A protein surface crowded with arginine poses a particular problem for a binder. Each guanidinium group carries a positive charge, donates hydrogen bonds and presents a flat face, all at the end of a long, flexible chain, so the partner must settle both where to put opposite charge and how much room to leave. The surface here belonged to a deazaflavin-dependent oxidoreductase of the nitroreductase family, from Actinomycetota, and the binder was an antibody Fv. All structures and binding outcomes below came from prediction, and none was measured.

Target sequence: MVEQPDVTRWLSRARKRVRLPQGNAVVLAVLRSRAHRLLSGSAIELRYTGRRSGRQYVLPVQYADAGDSLVVRPQHWQYATWWRNFRTPQPVTVRLAGQLREGTARVVKPDDPQWGPARQGYVRRWPRSARSGPGPLVVISLRS

Starting antibody: VH: QVQLVESGPGRVKPSQTLSLTCTVSGDSVNSENYFWNWIRQPAGKELEWIGRIYGDGDTKYNPSLKSRVTISVDRSKNEFSLTLNSVTAADTAVYFCGRDSDDDEFDYWGQGTLVTVSS VL: AIQMTQSPSTLSASVGDRVTITCRASQDIYDLLAWYQQKPGKAPKLLIYDADELESGVPTRFSGSGSGTEFTLTISSLQPDDFASYYCQQPRRMPTFGRGTKVEIK

Predicted starting complex, target first:
Amino acid sequence: MVEQPDVTRWLSRARKRVRLPQGNAVVLAVLRSRAHRLLSGSAIELRYTGRRSGRQYVLPVQYADAGDSLVVRPQHWQYATWWRNFRTPQPVTVRLAGQLREGTARVVKPDDPQWGPARQGYVRRWPRSARSGPGPLVVISLRS
Amino acid sequence: QVQLVESGPGRVKPSQTLSLTCTVSGDSVNSENYFWNWIRQPAGKELEWIGRIYGDGDTKYNPSLKSRVTISVDRSKNEFSLTLNSVTAADTAVYFCGRDSDDDEFDYWGQGTLVTVSS
Amino acid sequence: AIQMTQSPSTLSASVGDRVTITCRASQDIYDLLAWYQQKPGKAPKLLIYDADELESGVPTRFSGSGSGTEFTLTISSLQPDDFASYYCQQPRRMPTFGRGTKVEIK
């Protein structure tokens, strides 16, 4: 039903590391448009600064609204590398339901006490994700 | 799998221009995901980063070399190149090409090519 | 530029020894530190990334620790294949490398 905007989905069979696949441009265009409601219940535009180079990046990601935060589960996290940028908490801008919001993104690994609650929030929105083994989550705390 | 191979002359005379090419297989030099780097190592000395070119063609150079360095890409051959002007004996080193990104360290390196600057 | 001070510059050890190499950054680099092994005439090989993450295919006797400005590479039981030079590297803004540590037979 809902498309999952995961940067590595197309290449999982090839087992290549991919940061920003080309299909993301179409998803971003929809999220930025008046038609954003087609996708904005399922996906956000995530804008961030590369922790090493300082370059700006933009990608769409599937998310769950957990009330005080947004939770993103990187699909194919062994091969997709973008989430590593948030092993140190980083400022981000998200486009949530058409509106730009500022926040902080951080990685929550399975050994973190916050992993269980964050995963539960994600699985509530995306029940099929319960089939996946443990992996890192990206938790985005939005500013008021 | 990704493979990087350096090529170019092994000897360059002082004051001339050093030119090297890195041929990439298993990935595209135009990939938005990766940075394409040149690194060198004089004999018995530390590694020195020379510069990089990004998938969009933008470049960044080591300030100590910036006035002499150009890095460029040839999309049709899937290659990126190093040009270092006005070389001296201090530029004698093994030259490596390498790939990294904001997410990854230098996970793929070429085997290296020795460039000697001598008369 | 962020300076990387690596110590010791040379380390003599025997097979089976626990070996520790340290690296200090002149500024906070969080966990953004890599360790490389280099043998003569070869390209460096990535061992550890993000201070404590083991690269695929690297033996578990290698481990990394640290954050901020102080970092350590540990080889829990030195093997004959481990006699090499080791470099730390930080990637922030402009990548910089430590001067290296040569691990030699005692």

Numbering runs sequentially along each chain. Residues marked heavy or light belong to the antibody, and all others to the target.

In the starting model, heavy CDR-H3 lay against the target loop around Arg52 and Ser53 and reached the helix bearing Thr81, Trp82 and Arg84. Heavy CDR-H1 and CDR-H2 met Arg55, while acidic light-chain residues faced Arg51, Arg52, Arg87 and Lys109. Each variant was built on, and compared with, the best design so far, called the reference.

When histidine was put in place of heavy Asp104, in CDR-H3, predicted binding went up. The aspartate had formed salt bridges with the target's Arg17 and Arg84, and its backbone had hydrogen-bonded to Arg52. Histidine only grazed Arg52, Thr81 and Arg84. Its neighbours gained hydrogen bonds, however: heavy Asp102 through its backbone to Arg52, and heavy Asp103 to Asn85, although heavy Glu105 lost its packing against Arg52. Giving up salt bridges may have let this very acidic loop settle more favorably. The variant became the reference.

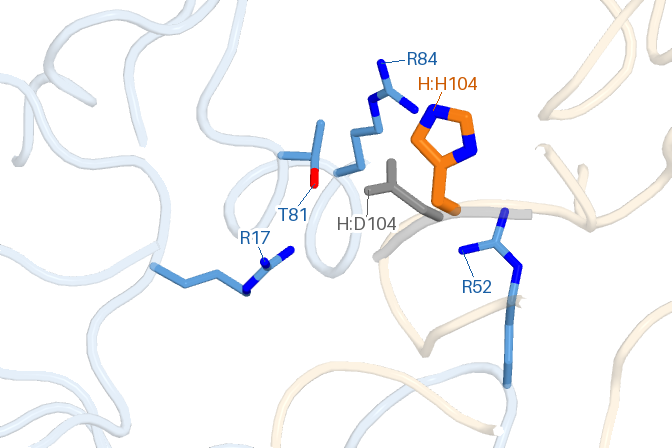
Histidine in place of heavy Asp104 near the target's Arg17, Arg52, Thr81 and Arg84, with the old side chain gray, the new one orange and target residues blue. Only one of the repeated predictions is pictured each time, with dashes for its possible hydrogen bonds; only those that persist from model to model count as bonds in the text.

For tyrosine in place of heavy Ser101, the model expected binding to fall sharply. The serine, also in CDR-H3, had made only slight contact with Arg52, yet with tyrosine no reliable complex was obtained. A large ring probably could not be accommodated without displacing the loop. The reference was unchanged.

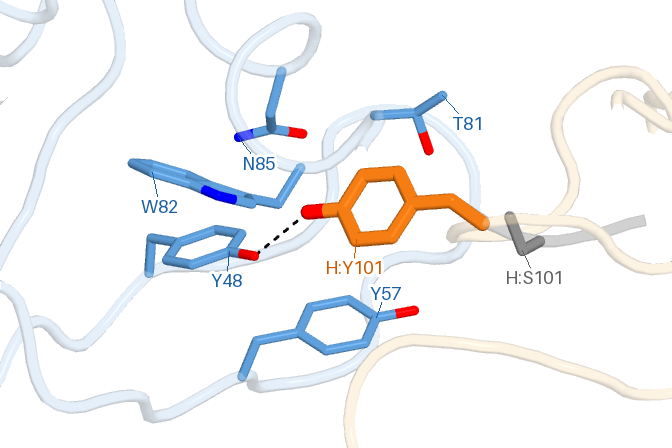
Tyrosine in place of heavy Ser101, with the target's Tyr48, Tyr57, Thr81 and Trp82.

Where valine stood in place of heavy Phe35, predicted affinity dropped steeply. This CDR-H1 phenylalanine had rested against Ser53 and Arg55, and the variant could not be placed on the target with confidence. An aromatic face suits an arginine side chain, and the short, branched valine presumably could not reach far enough to replace it. Phenylalanine was retained.

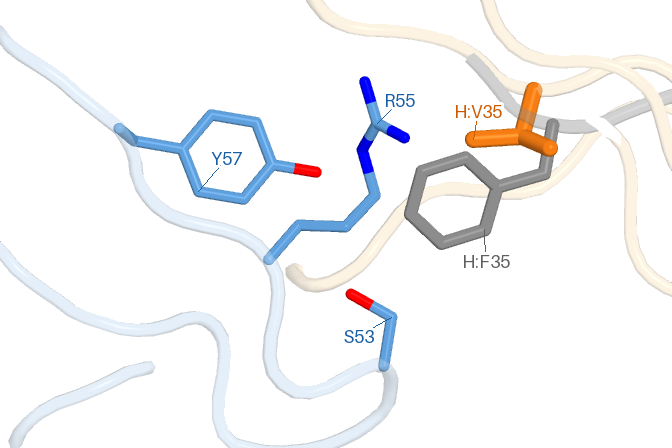
Valine in place of heavy Phe35, with the target's Ser53, Arg55 and Tyr57.

When phenylalanine in place of light Leu32 was combined with threonine in place of light Asp50, predicted binding went far down. The leucine, in CDR-L1, had packed against Arg51 and Arg52, while the aspartate, in CDR-L2, had formed salt bridges with Arg51, Arg52 and Arg87. No dependable binding geometry emerged. The pair added bulk and removed charge beside the same arginines, so their effects could not be separated, and neither substitution was kept.

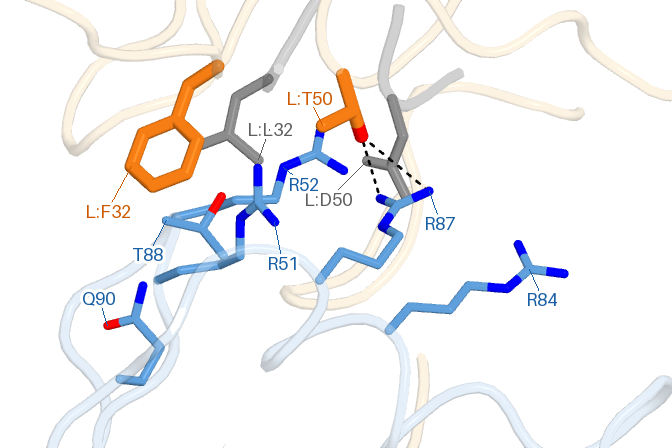
Phenylalanine in place of light Leu32 and threonine in place of light Asp50, near the target's Arg51, Arg52 and Arg87.

For lysine in place of heavy Asn33 together with glutamate in place of heavy Asp103, the model expected binding to rise. The CDR-H1 asparagine had hydrogen-bonded to Arg17, whereas lysine merely brushed Thr81. In CDR-H3, the aspartate had lain against Thr81 and hydrogen-bonded to Arg84 and Asn85. Glutamate instead packed against both Thr81 and Trp82, with hydrogen bonds to Thr81 and the Trp82 backbone. Light Arg93 lost its backbone hydrogen bond with Arg52. The extra methylene may have helped the carboxylate reach the helix, but the gain could be credited only to the pair. Both substitutions entered the reference.

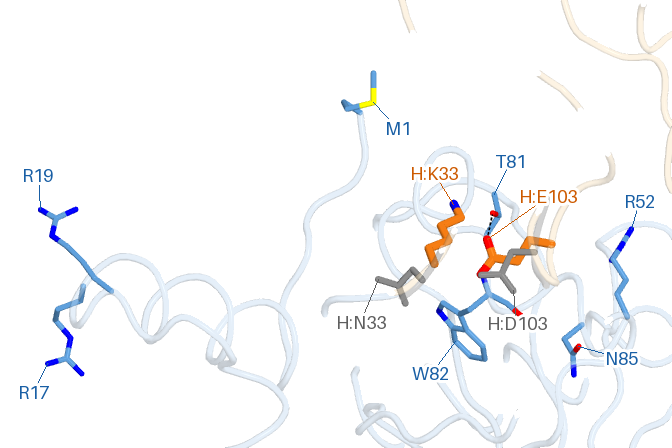
Lysine in place of heavy Asn33 and glutamate in place of heavy Asp103, with the target's Arg17, Thr81, Trp82 and Asn85.

Where glutamate stood in place of heavy Tyr54, in CDR-H2, computed affinity fell a long way. Tyrosine had packed against Arg55, and glutamate made a salt bridge with it, but heavy Asp58 lost its own bridge to that arginine. New hydrogen bonds from light Asp31 to Thr88 and light Arg93 to Arg52 did not compensate. With heavy Asp56 and Asp58 already present, another carboxylate seems to have competed for Arg55 at the cost of a useful ring. Tyrosine stayed.

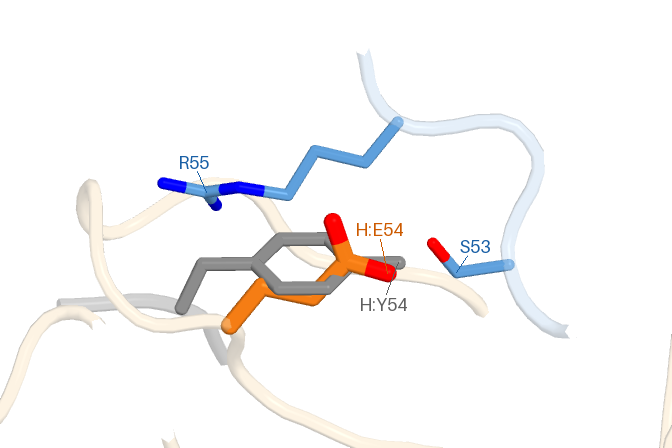
Glutamate in place of heavy Tyr54, beside the target's Ser53 and Arg55.

When methionine was put in place of light Tyr30, predicted binding stayed about level. In the reference this CDR-L1 tyrosine only skimmed Thr88, and methionine packed against it more closely. The position appeared to tolerate a flexible nonpolar side chain without rewarding it, and the reference stood.

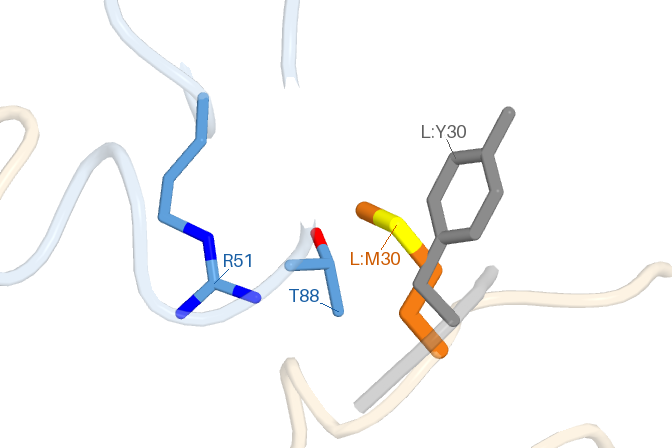
Methionine in place of light Tyr30, with the target's Arg51 and Thr88.

For phenylalanine in place of heavy Ser101 with proline in place of light Tyr49, the model expected a large fall in binding. The phenylalanine packed against Tyr57 and Thr81, which the serine had not done, but the antibody shifted, and heavy Glu103 left Thr81 and Trp82 for Arg52 and Ser53. Proline, in the light framework, still touched Arg84 but lacked the tyrosine's hydrogen bond to it. Either substitution could have contributed, although the earlier tyrosine variant also suggested that a ring fits poorly at heavy position 101. Both were discarded.

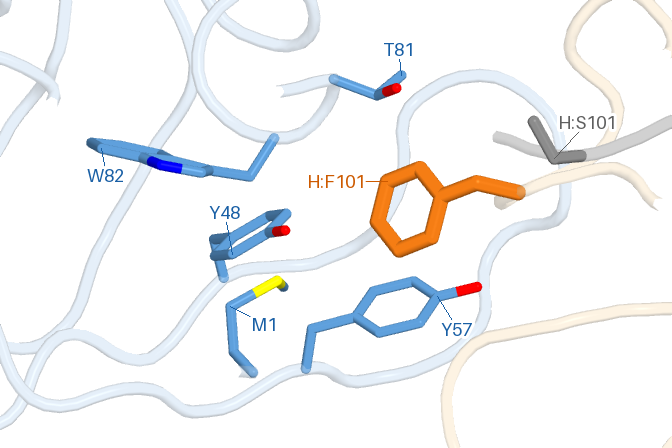
Phenylalanine in place of heavy Ser101, with the target's Tyr48, Tyr57, Thr81 and Trp82.

Where leucine in place of heavy Asp56 accompanied valine in place of light Tyr49, predicted affinity declined severely. The CDR-H2 aspartate had paired with Arg55, and the tyrosine had both packed against and hydrogen-bonded to Arg84. Neither aliphatic replacement could supply those polar interactions, and the model found no convincing complex. Which loss mattered more remained unresolved, and the reference was kept.

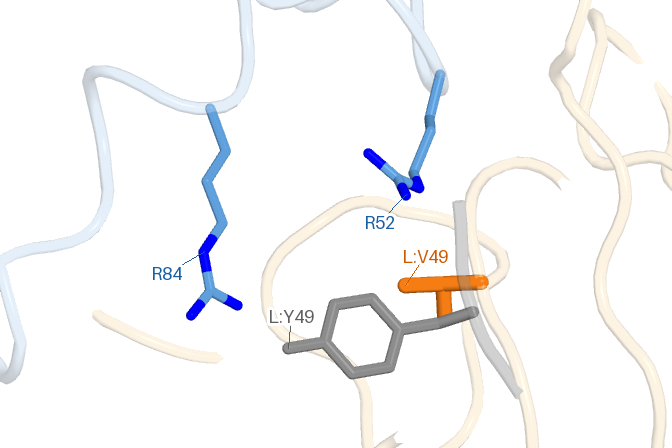
Valine in place of light Tyr49, with the variant laid onto the earlier design's pose near the target's Arg52 and Arg84.

When asparagine in place of heavy Asp102 was paired with tyrosine in place of light Asp52, predicted binding went down heavily. Heavy Asp102 had nestled against Gly50, Ser53 and Tyr57, hydrogen-bonding to the backbone of Arg52 and Ser53 and to the Ser53 and Tyr57 side chains. Light Asp52, in CDR-L2, had formed a salt bridge with Arg87. The variant had no trustworthy docked structure. Asparagine keeps the size of aspartate but loses its charge and turns an acceptor into a donor, which may suit such a site poorly, though the light-chain substitution could also have been responsible. Neither was carried forward.

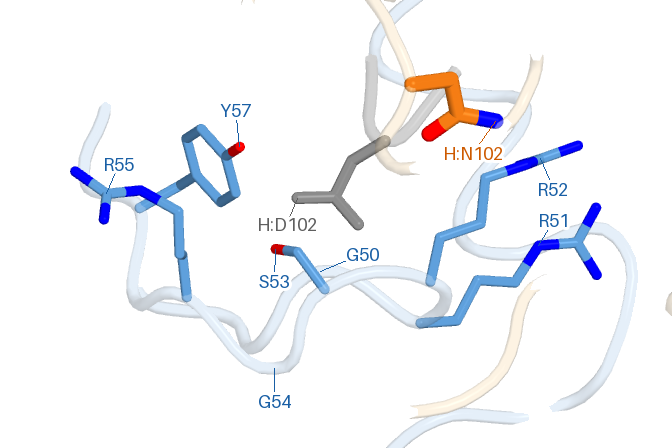
Asparagine in place of heavy Asp102, with the variant laid onto the earlier design's pose beside the target's Gly50, Arg52, Ser53 and Tyr57.

For alanine in place of light Asp50, the model expected binding to hold roughly steady. The salt bridges from this position to Arg51, Arg52 and Arg87 vanished, leaving faint contact with Arg52 and Arg87, while light Arg93 regained its backbone hydrogen bond with Arg52. The charge was apparently dispensable, perhaps because other carboxylates stood nearby. Loss of that charge alone was therefore unlikely to explain the earlier threonine and phenylalanine result. With no gain, aspartate remained.

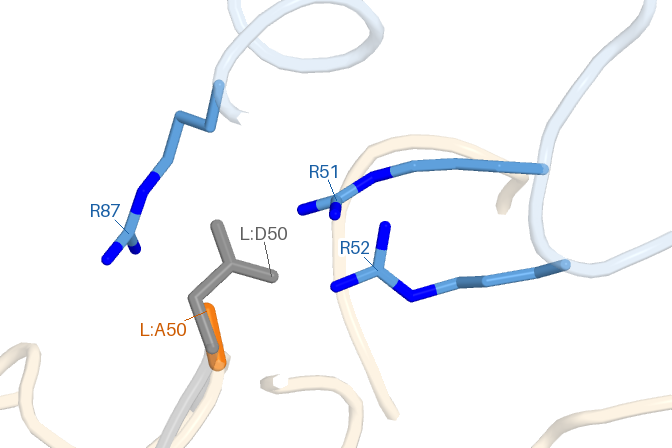
Alanine in place of light Asp50, with the target's Arg51, Arg52 and Arg87.

Where tryptophan stood in place of light Asp50, modelled affinity slipped far below that of the reference. The indole packed against Arg52, Arg84 and Arg87, and the backbone hydrogen bond to Arg87 survived. Alanine had given up the same salt bridges without penalty, so bulk was the likelier cause, though the contacts themselves did not reveal it. The substitution was dropped.

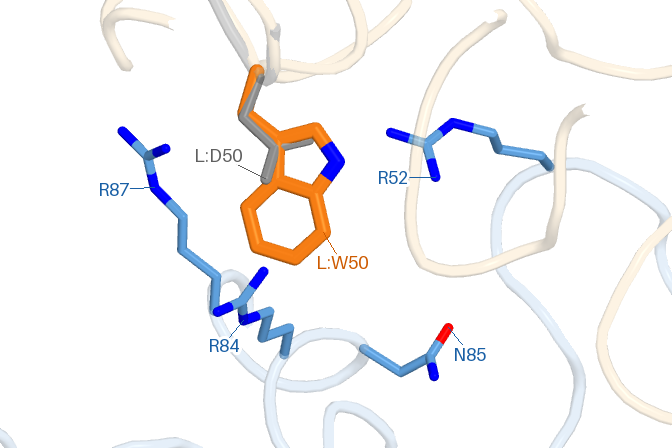
Tryptophan in place of light Asp50, with the old binder laid onto the new pose among the target's Arg52, Arg84, Asn85 and Arg87.

When histidine was put in place of heavy Asp102, predicted binding went down greatly, and the complex could no longer be modelled with confidence. This time the position had been changed alone. A compact carboxylate is well suited to accepting hydrogen bonds from the backbone and hydroxyl groups around Arg52, Ser53 and Tyr57, and the larger, mostly neutral imidazole probably could not take over that role. Aspartate was retained.

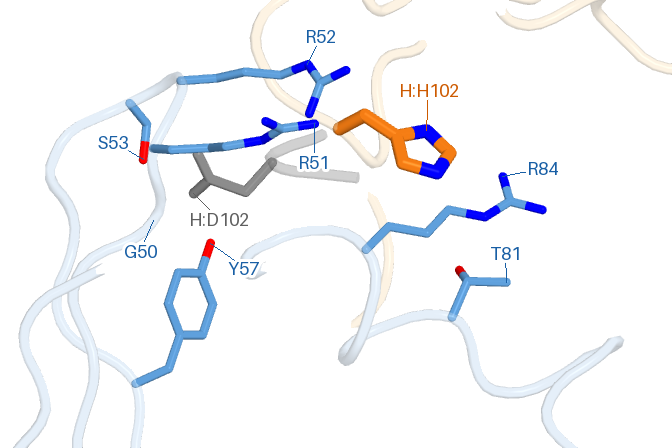
Histidine in place of heavy Asp102, with the variant laid onto the earlier design's pose beside the target's Gly50, Arg52, Ser53 and Tyr57.

For asparagine in place of light Pro91, in CDR-L3, the model expected binding to rise. Both residues packed against Arg52, and the differences lay nearby. Light Arg93 gained hydrogen bonds to the backbone of Arg51 and Arg52, and the backbone of heavy Ser101 gained one to Arg52. Removing the proline ring may have freed CDR-L3 to align with the target loop. This variant became the reference.

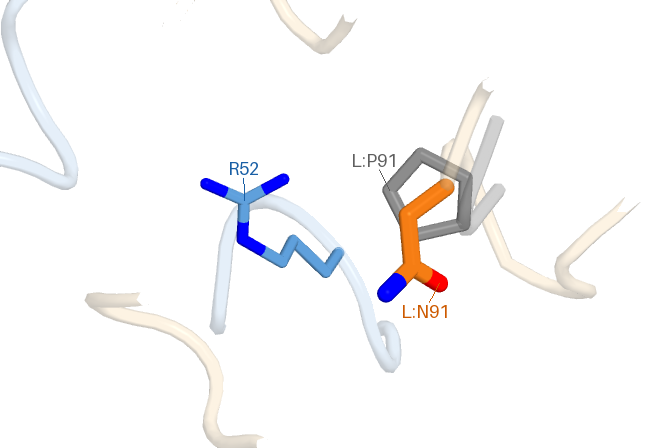
Asparagine in place of light Pro91, beside the target's Arg52.

Where glycine stood in place of heavy Glu103, predicted affinity fell steeply. Glutamate had packed against Thr81 and Trp82 and hydrogen-bonded to Thr81, with its backbone bonded to Arg51 and Arg84. Glycine kept only marginal contact with Arg52, Thr81 and Arg84. Heavy Ser101, heavy Asp102 and light Arg93 each lost hydrogen bonding to Arg51 or Arg52, which a new salt bridge from light Asp31 to Arg51 did not offset. The side chain probably both gripped the helix and steadied CDR-H3, and it was kept.

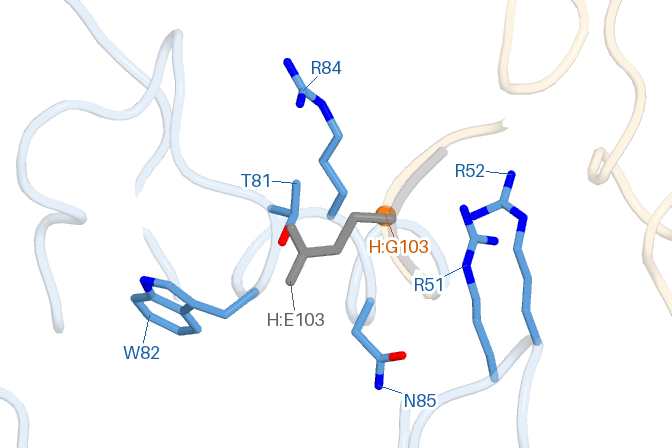
Glycine in place of heavy Glu103, with the target's Arg51, Arg52, Thr81, Trp82 and Arg84.

The best design overall therefore carried lysine in place of heavy Asn33, glutamate in place of heavy Asp103, histidine in place of heavy Asp104 and asparagine in place of light Pro91. Its interface was modelled with confidence, and its predicted binding was far better than that of the starting antibody.

Final antibody: VH: QVQLVESGPGRVKPSQTLSLTCTVSGDSVNSEKYFWNWIRQPAGKELEWIGRIYGDGDTKYNPSLKSRVTISVDRSKNEFSLTLNSVTAADTAVYFCGRDSDEHEFDYWGQGTLVTVSS VL: AIQMTQSPSTLSASVGDRVTITCRASQDIYDLLAWYQQKPGKAPKLLIYDADELESGVPTRFSGSGSGTEFTLTISSLQPDDFASYYCQQNRRMPTFGRGTKVEIK

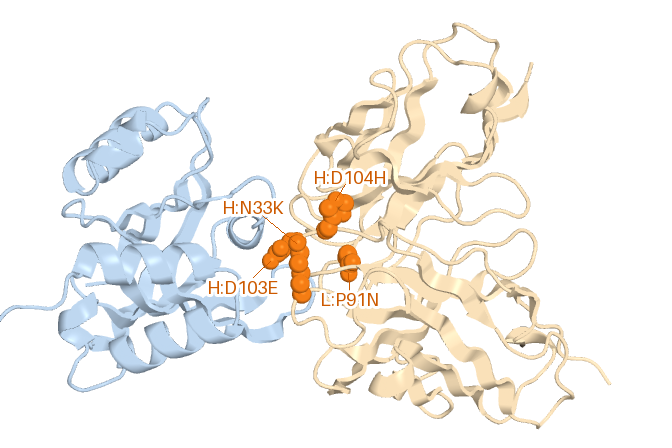
The whole final complex, with the target pale blue, the antibody pale orange and the side chains that differ from the start as orange spheres.

The predictions favored a binder anchored on the target's Arg51–Ser53 loop and the Thr81–Trp82 part of its helix. That meant a compact carboxylate at heavy 102, glutamate at heavy 103, a small residue at heavy 101 and asparagine rather than proline at light 91. Arg55 was best met by aromatic rings at heavy 35 and 54, with the aspartates at heavy 56 and 58 alongside. Light Tyr49 against Arg84, and the acidic light residues around Arg87 and Lys109, persisted in the best design, though their individual worth was mostly untested.

The predictions disfavored large rings at heavy 101 and light 50, the loss of either ring beside Arg55, and the removal of the acidic side chain at heavy 102 or 103. Nor did they reward every salt bridge: histidine was preferred to aspartate at heavy 104, and alanine did about as well as aspartate at light 50. On this arginine-rich surface they favored carboxylates with well-placed hydrogen-bond partners, supported by aromatic packing, over negative charge for its own sake.